User: My target is a PF11148 family protein from Peptoniphilus: MITKRSVRFRLKDETAKVFSVTFDNPKEDIKQADIAAFNSFVMENDIFRPYGAKVASLVGAELVTVTRTDIK

My starting nanobody, numbered sequentially along the chain, is: QVQLVESGGGLVQAGGSLRLSCTASGYTFNPDGTAWYRQAPGKERELVAAISYDDSTKYADSVKGRFTISRDNTKNTVSLQMDSLKPEDTAVYYCNAILRDTRTGTFHGFWGQGTQVTVSS

Reply: All structures and binding outcomes here are computed rather than measured.

User: Can I order A50N with G109V without worrying about losing binding?

Reply: No, predicted binding drops sharply, and no reliable complex emerges. Binder Ala50 in CDR2 rests against target Ile47, while Gly109 in CDR3 makes a backbone hydrogen bond with target Thr22. Either larger side chain might crowd its site. The starting sequence remains the working design.

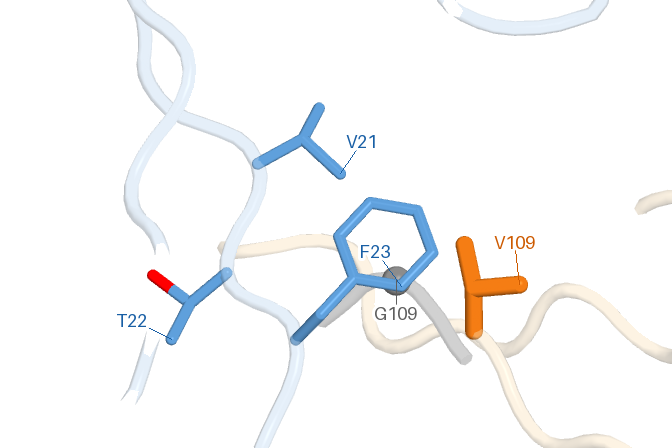
G109V near target Val21, Thr22 and Phe23, with the old side chain gray, the new orange and target residues blue. Only one of the repeated predictions is pictured each time, with dashes for its possible hydrogen bonds; the text follows the consensus of the predictions, so the two can differ.

User: How do G33I and S56D alter the way the binder recognises the target?

Reply: Predicted recognition improves, so both are kept. In CDR1, Gly33 only grazes target Phe41, whereas isoleucine packs against Phe41, Asn45, Ile47 and Phe48, plausibly filling a largely hydrophobic gap. Position 56 in CDR2 gains contact with target Ile47, and binder Tyr37 now hydrogen-bonds to target Glu44 and Asn45.

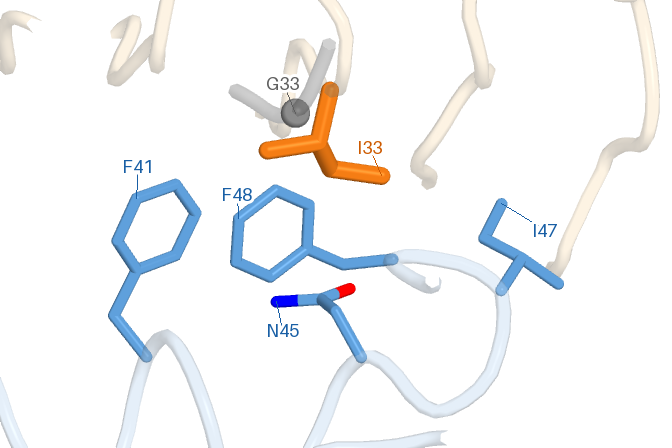
G33I beside target Phe41, Asn45, Ile47 and Phe48.

User: I'm worried D32E with S52N might wreck binding. Should I be?

Reply: No, the pair should enhance it, and joins the working design. The longer Glu32 reaches target Pro50 as well as Phe48. Asn52 keeps serine's contact with target Ile47 and adds a hydrogen bond to its backbone. Binder Asp56 also trades Ile47 for a salt bridge with target Arg49.

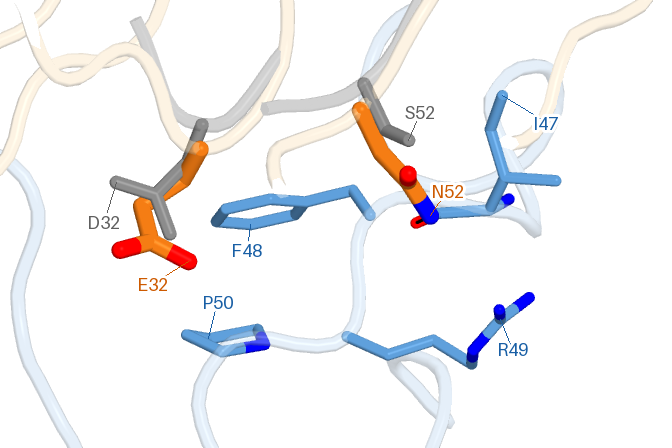
D32E and S52N with target Ile47, Phe48, Arg49 and Pro50.

User: Suppose I introduce I33T and T57N. What happens to binding?

Reply: Predicted binding decreases steeply, so neither stays. The smaller, more polar Thr33 loses target Asn45, and binder Tyr37 loses its hydrogen bonds to target Glu44 and Asn45. Position 57 only brushes target Ile47 either way, making 33 the likelier cause.

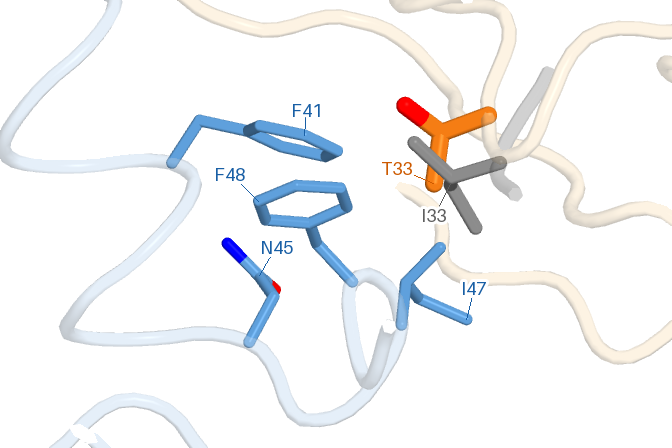
I33T among target Phe41, Asn45, Ile47 and Phe48.

User: I'm curious whether I51L, R100W and G109F leave the target bound more firmly than the working design does.

Reply: No, far less firmly in the prediction, which finds no dependable pose. Binder Ile51 hardly meets target Ile47, but Arg100 and Gly109 hydrogen-bond to the backbones of target Pro50 and Thr22, respectively. Bulky rings may disrupt either site. All three are dropped.

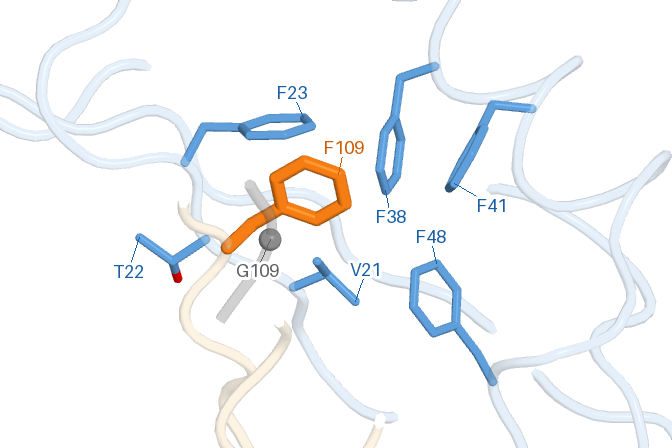
G109F with target Val21, Thr22, Phe23, Phe38, Phe41 and Phe48.

User: Can I safely order N52D with R100Y?

Reply: No, binding likely drops a long way, and no convincing complex forms, so both are discarded. Binder Asn52 bonds to the backbone of target Ile47, and aspartate lacks its amide hydrogen-bond donor. Tyrosine may also be unable to reproduce Arg100's bond to target Pro50.

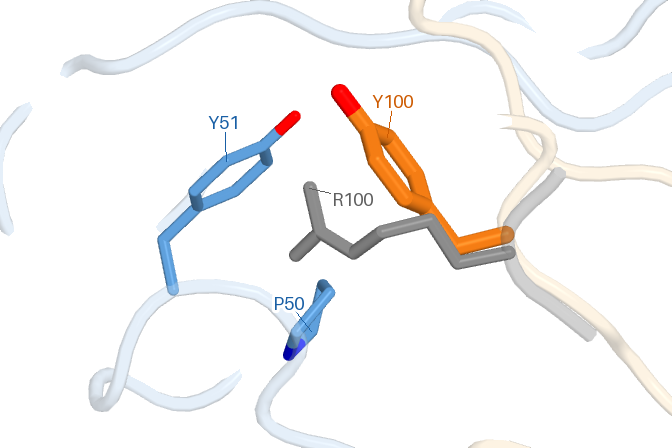
R100Y beside target Pro50 and Tyr51.

User: How does F107L alter recognition?

Reply: Modelled recognition improves, and the mutation is kept. Leucine retains this CDR3 position's packing against target Phe19, Val21 and Pro50 and its backbone bond with Thr22. It gives up target Tyr51, which binder Arg100 now packs against and hydrogen-bonds to. The smaller hydrophobic side chain may simply fit better.

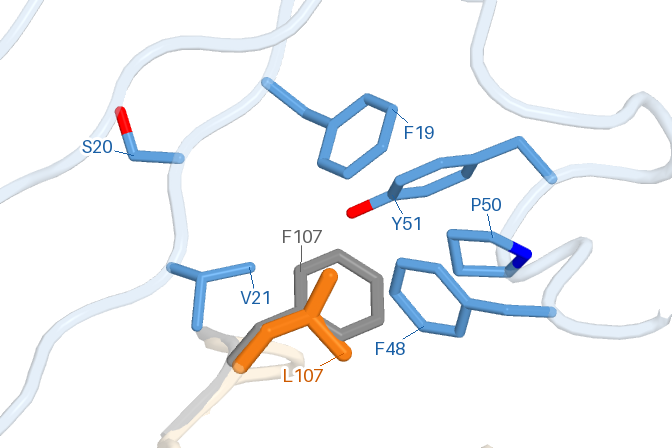
F107L with target Phe19, Ser20, Val21, Phe48, Pro50 and Tyr51.

User: Should I worry about combining I33N, A50G and K58Q?

Reply: Yes, binding is predicted to worsen, so the working design stands. Asn33 hydrogen-bonds to target Asn45 but stops packing against Phe41 and Ile47. Gln58 gains bonds to the target backbone but loses lysine's salt bridge with target Asp46. Position 50 stays marginal, and binder Tyr37 again loses its hydrogen bonds. The new polar contacts apparently cannot cover these losses.

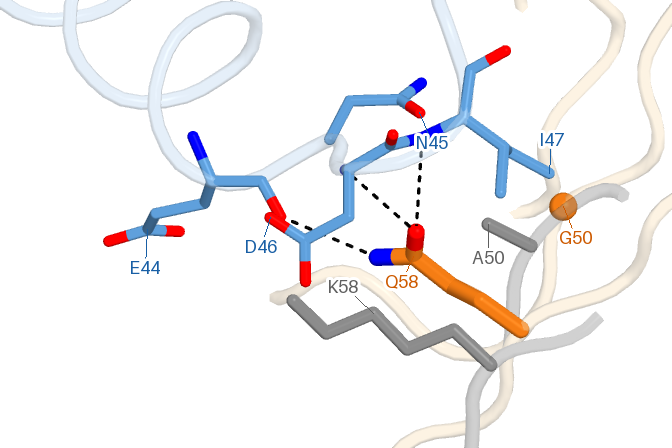
K58Q and A50G near target Glu44, Asn45, Asp46 and Ile47.

User: If I introduce E32Q, L107E and H108Y, what happens?

Reply: Predicted binding decreases drastically, with no trustworthy pose, so none is kept. Gln32 removes a charge beside target Phe48 and Pro50, and binder His108 has little contact to lose. The likeliest culprit is Glu107, which puts a charge where leucine meets hydrophobic target Phe19, Val21 and Pro50.

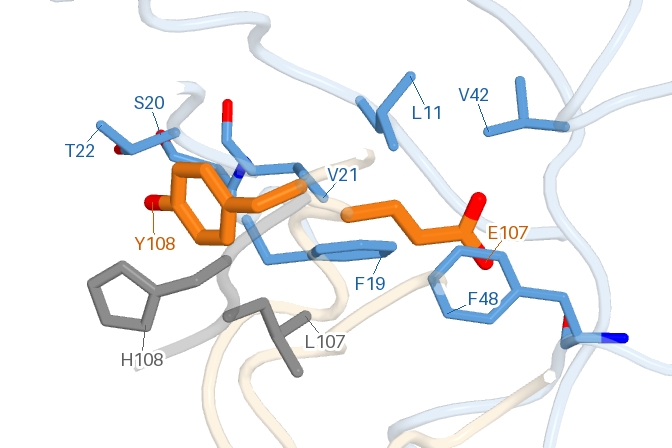
L107E and H108Y laid onto the earlier pose, near target Phe19, Val21 and Thr22.

User: Do E32R, A50Q and F110Y leave the target bound more firmly?

Reply: No, much less firmly by prediction, and the complex is too uncertain to read. Arg32 reverses a charge near target Arg49, and Gln50 adds bulk near target Asn45 and Ile47; either might interfere. Binder Phe110 only skims target Phe23. The working design stays.

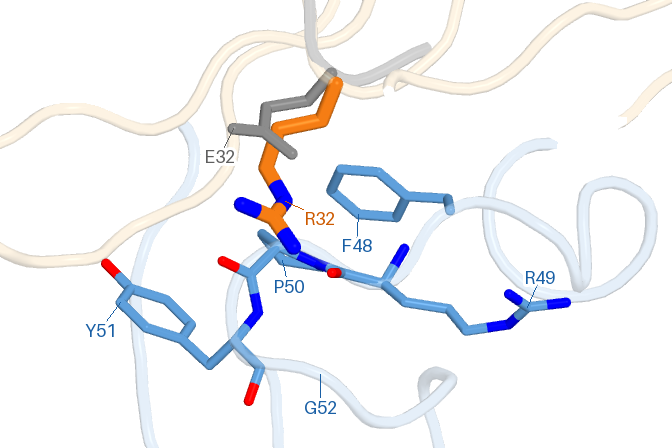
E32R laid onto the earlier pose, near target Phe48, Arg49, Pro50 and Tyr51.

User: Can I order G109A without losing binding?

Reply: Yes, binding should hold steady. The backbone bond with target Thr22 survives, so a methyl group seems to fit where valine and phenylalanine may not. With no clear gain, Gly109 stays.

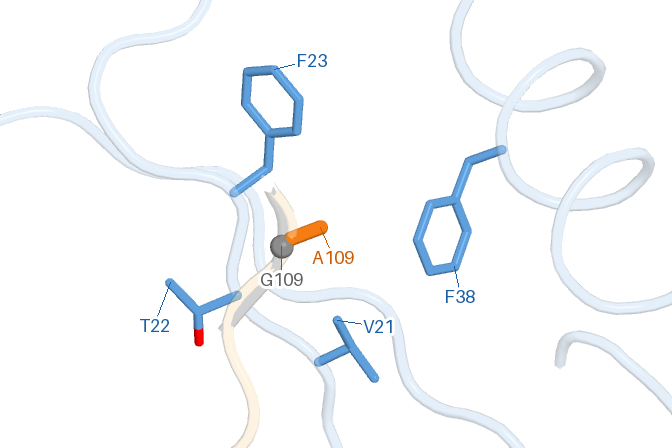
G109A beside target Val21, Thr22, Phe23 and Phe38.

User: How does L107P change recognition?

Reply: Predicted recognition worsens greatly, so Leu107 stays. Proline keeps target Val21 and the backbone bond with Thr22 but loses Phe19 and Pro50. Its short ring probably cannot span this hydrophobic patch.

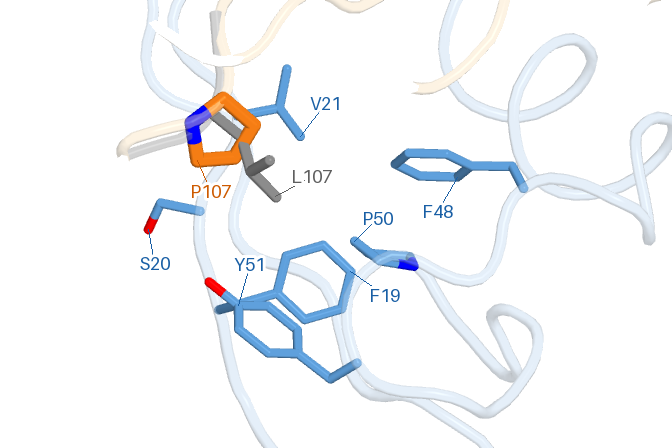
L107P with target Phe19, Ser20, Val21, Phe48, Pro50 and Tyr51.

User: Might D56T wreck binding?

Reply: Yes, binding is predicted to worsen severely. Neutral threonine touches target Ile47 but loses the salt bridge with Arg49, and binder Arg100 lets go of target Tyr51. The charge pairing appears important, and Asp56 is retained.

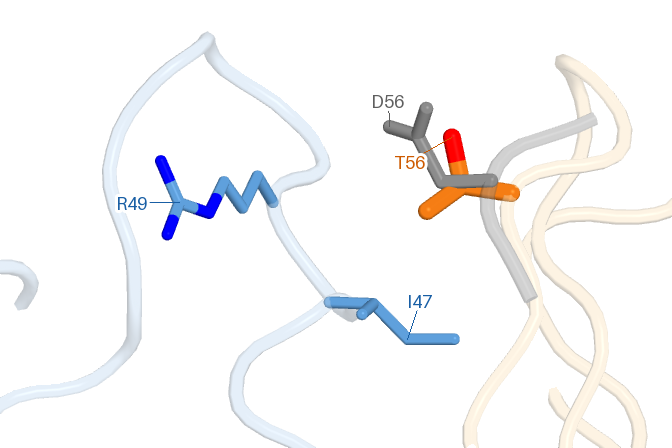
D56T beside target Ile47 and Arg49.

User: What happens if I introduce E32D?

Reply: Predicted binding stays put, and Glu32 remains. Aspartate still meets target Phe48 and Pro50. Binder Tyr53 gains a bond to the backbone of target Arg49, while binder Arg100 loses target Tyr51. This suggests that Asn52 drove the earlier D32E and S52N gain, and that the lost salt bridge matters more than Tyr51 in D56T.

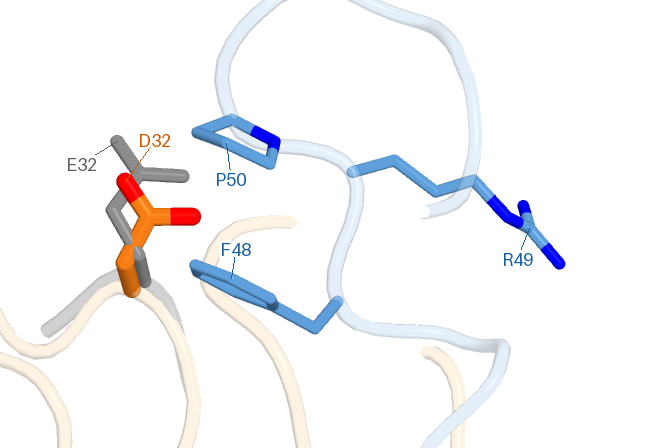
E32D near target Phe48, Arg49 and Pro50.

User: Is the target held more firmly with I33L, N96D and F110K?

Reply: Yes, more firmly in the model, so all three are carried forward. Leu33 keeps isoleucine's partners, target Phe41, Asn45, Ile47 and Phe48. In CDR3, position 96 still meets target Phe41, and 110 still only grazes Phe23. Binder Asp56 regains target Ile47, while Glu32 loses target Pro50. These small shifts don't explain the gain.

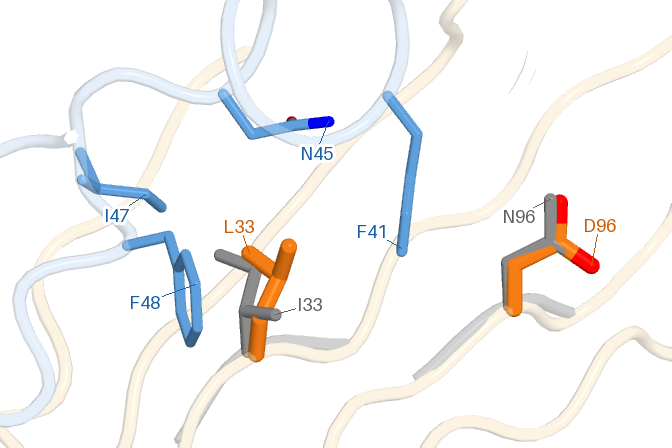
I33L and N96D with target Phe41, Asn45, Ile47 and Phe48.

User: Can I order L33Y with G105S without losing binding?

Reply: No, predicted binding falls heavily, so neither is kept. The pose shifts, Tyr33 loses target Asn45 and Phe48, and binder Tyr37 loses target Phe41, Glu44 and Asn45. Ser105 gives up only glycine's faint contact with target Tyr51, so an oversized ring at 33 is the likelier cause.

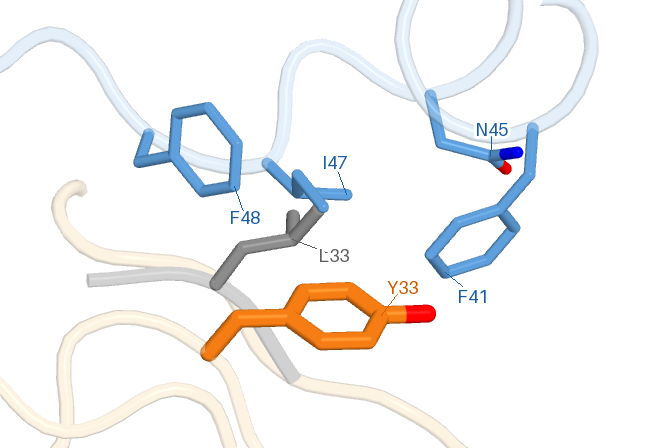
L33Y among target Phe41, Asn45, Ile47 and Phe48.

User: Which design comes out best, and what does this target want?

Reply: The best carries D32E, G33L, S52N, S56D, N96D, F107L and F110K. It has a confidently modelled interface and is predicted to bind far better than the start.

Its sequence is: QVQLVESGGGLVQAGGSLRLSCTASGYTFNPELTAWYRQAPGKERELVAAINYDDDTKYADSVKGRFTISRDNTKNTVSLQMDSLKPEDTAVYYCDAILRDTRTGTLHGKWGQGTQVTVSS

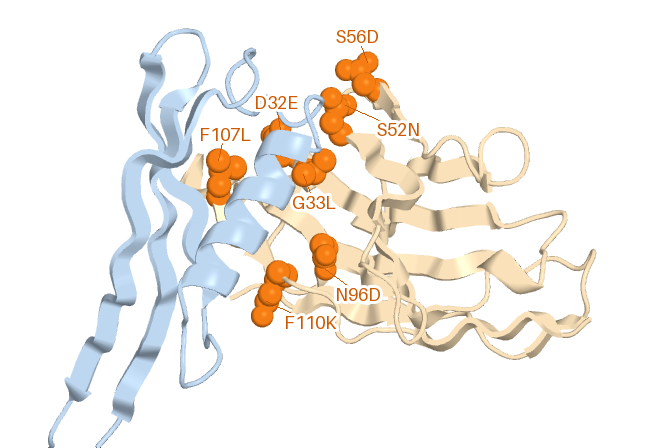
The final complex, with the target pale blue, the binder pale orange and side chains that differ from the start as orange spheres.

The predictions favor medium-sized hydrophobic side chains at two binder positions: leucine or isoleucine at 33, against target Phe41, Ile47 and Phe48, and leucine at 107, against target Phe19, Val21 and Pro50. Binder Ile98 and Trp111, never varied, add further hydrophobic packing.

Around that core, they favor an acid at 56 for target Arg49, lysine at 58 for target Asp46, and asparagine at 52 and arginine at 100 for the target backbone. Binder Tyr37 bonds to target Glu44 and Asn45. Either acid serves at 32, and glycine or alanine at 109 preserves the backbone bond with target Thr22.

They argue most directly against proline at 107 and threonine at 56. Polar or aromatic residues at 33, charge at 107, aromatics at 100 and bulk at 50 or 109 also look best avoided, though these appear only in combined mutants.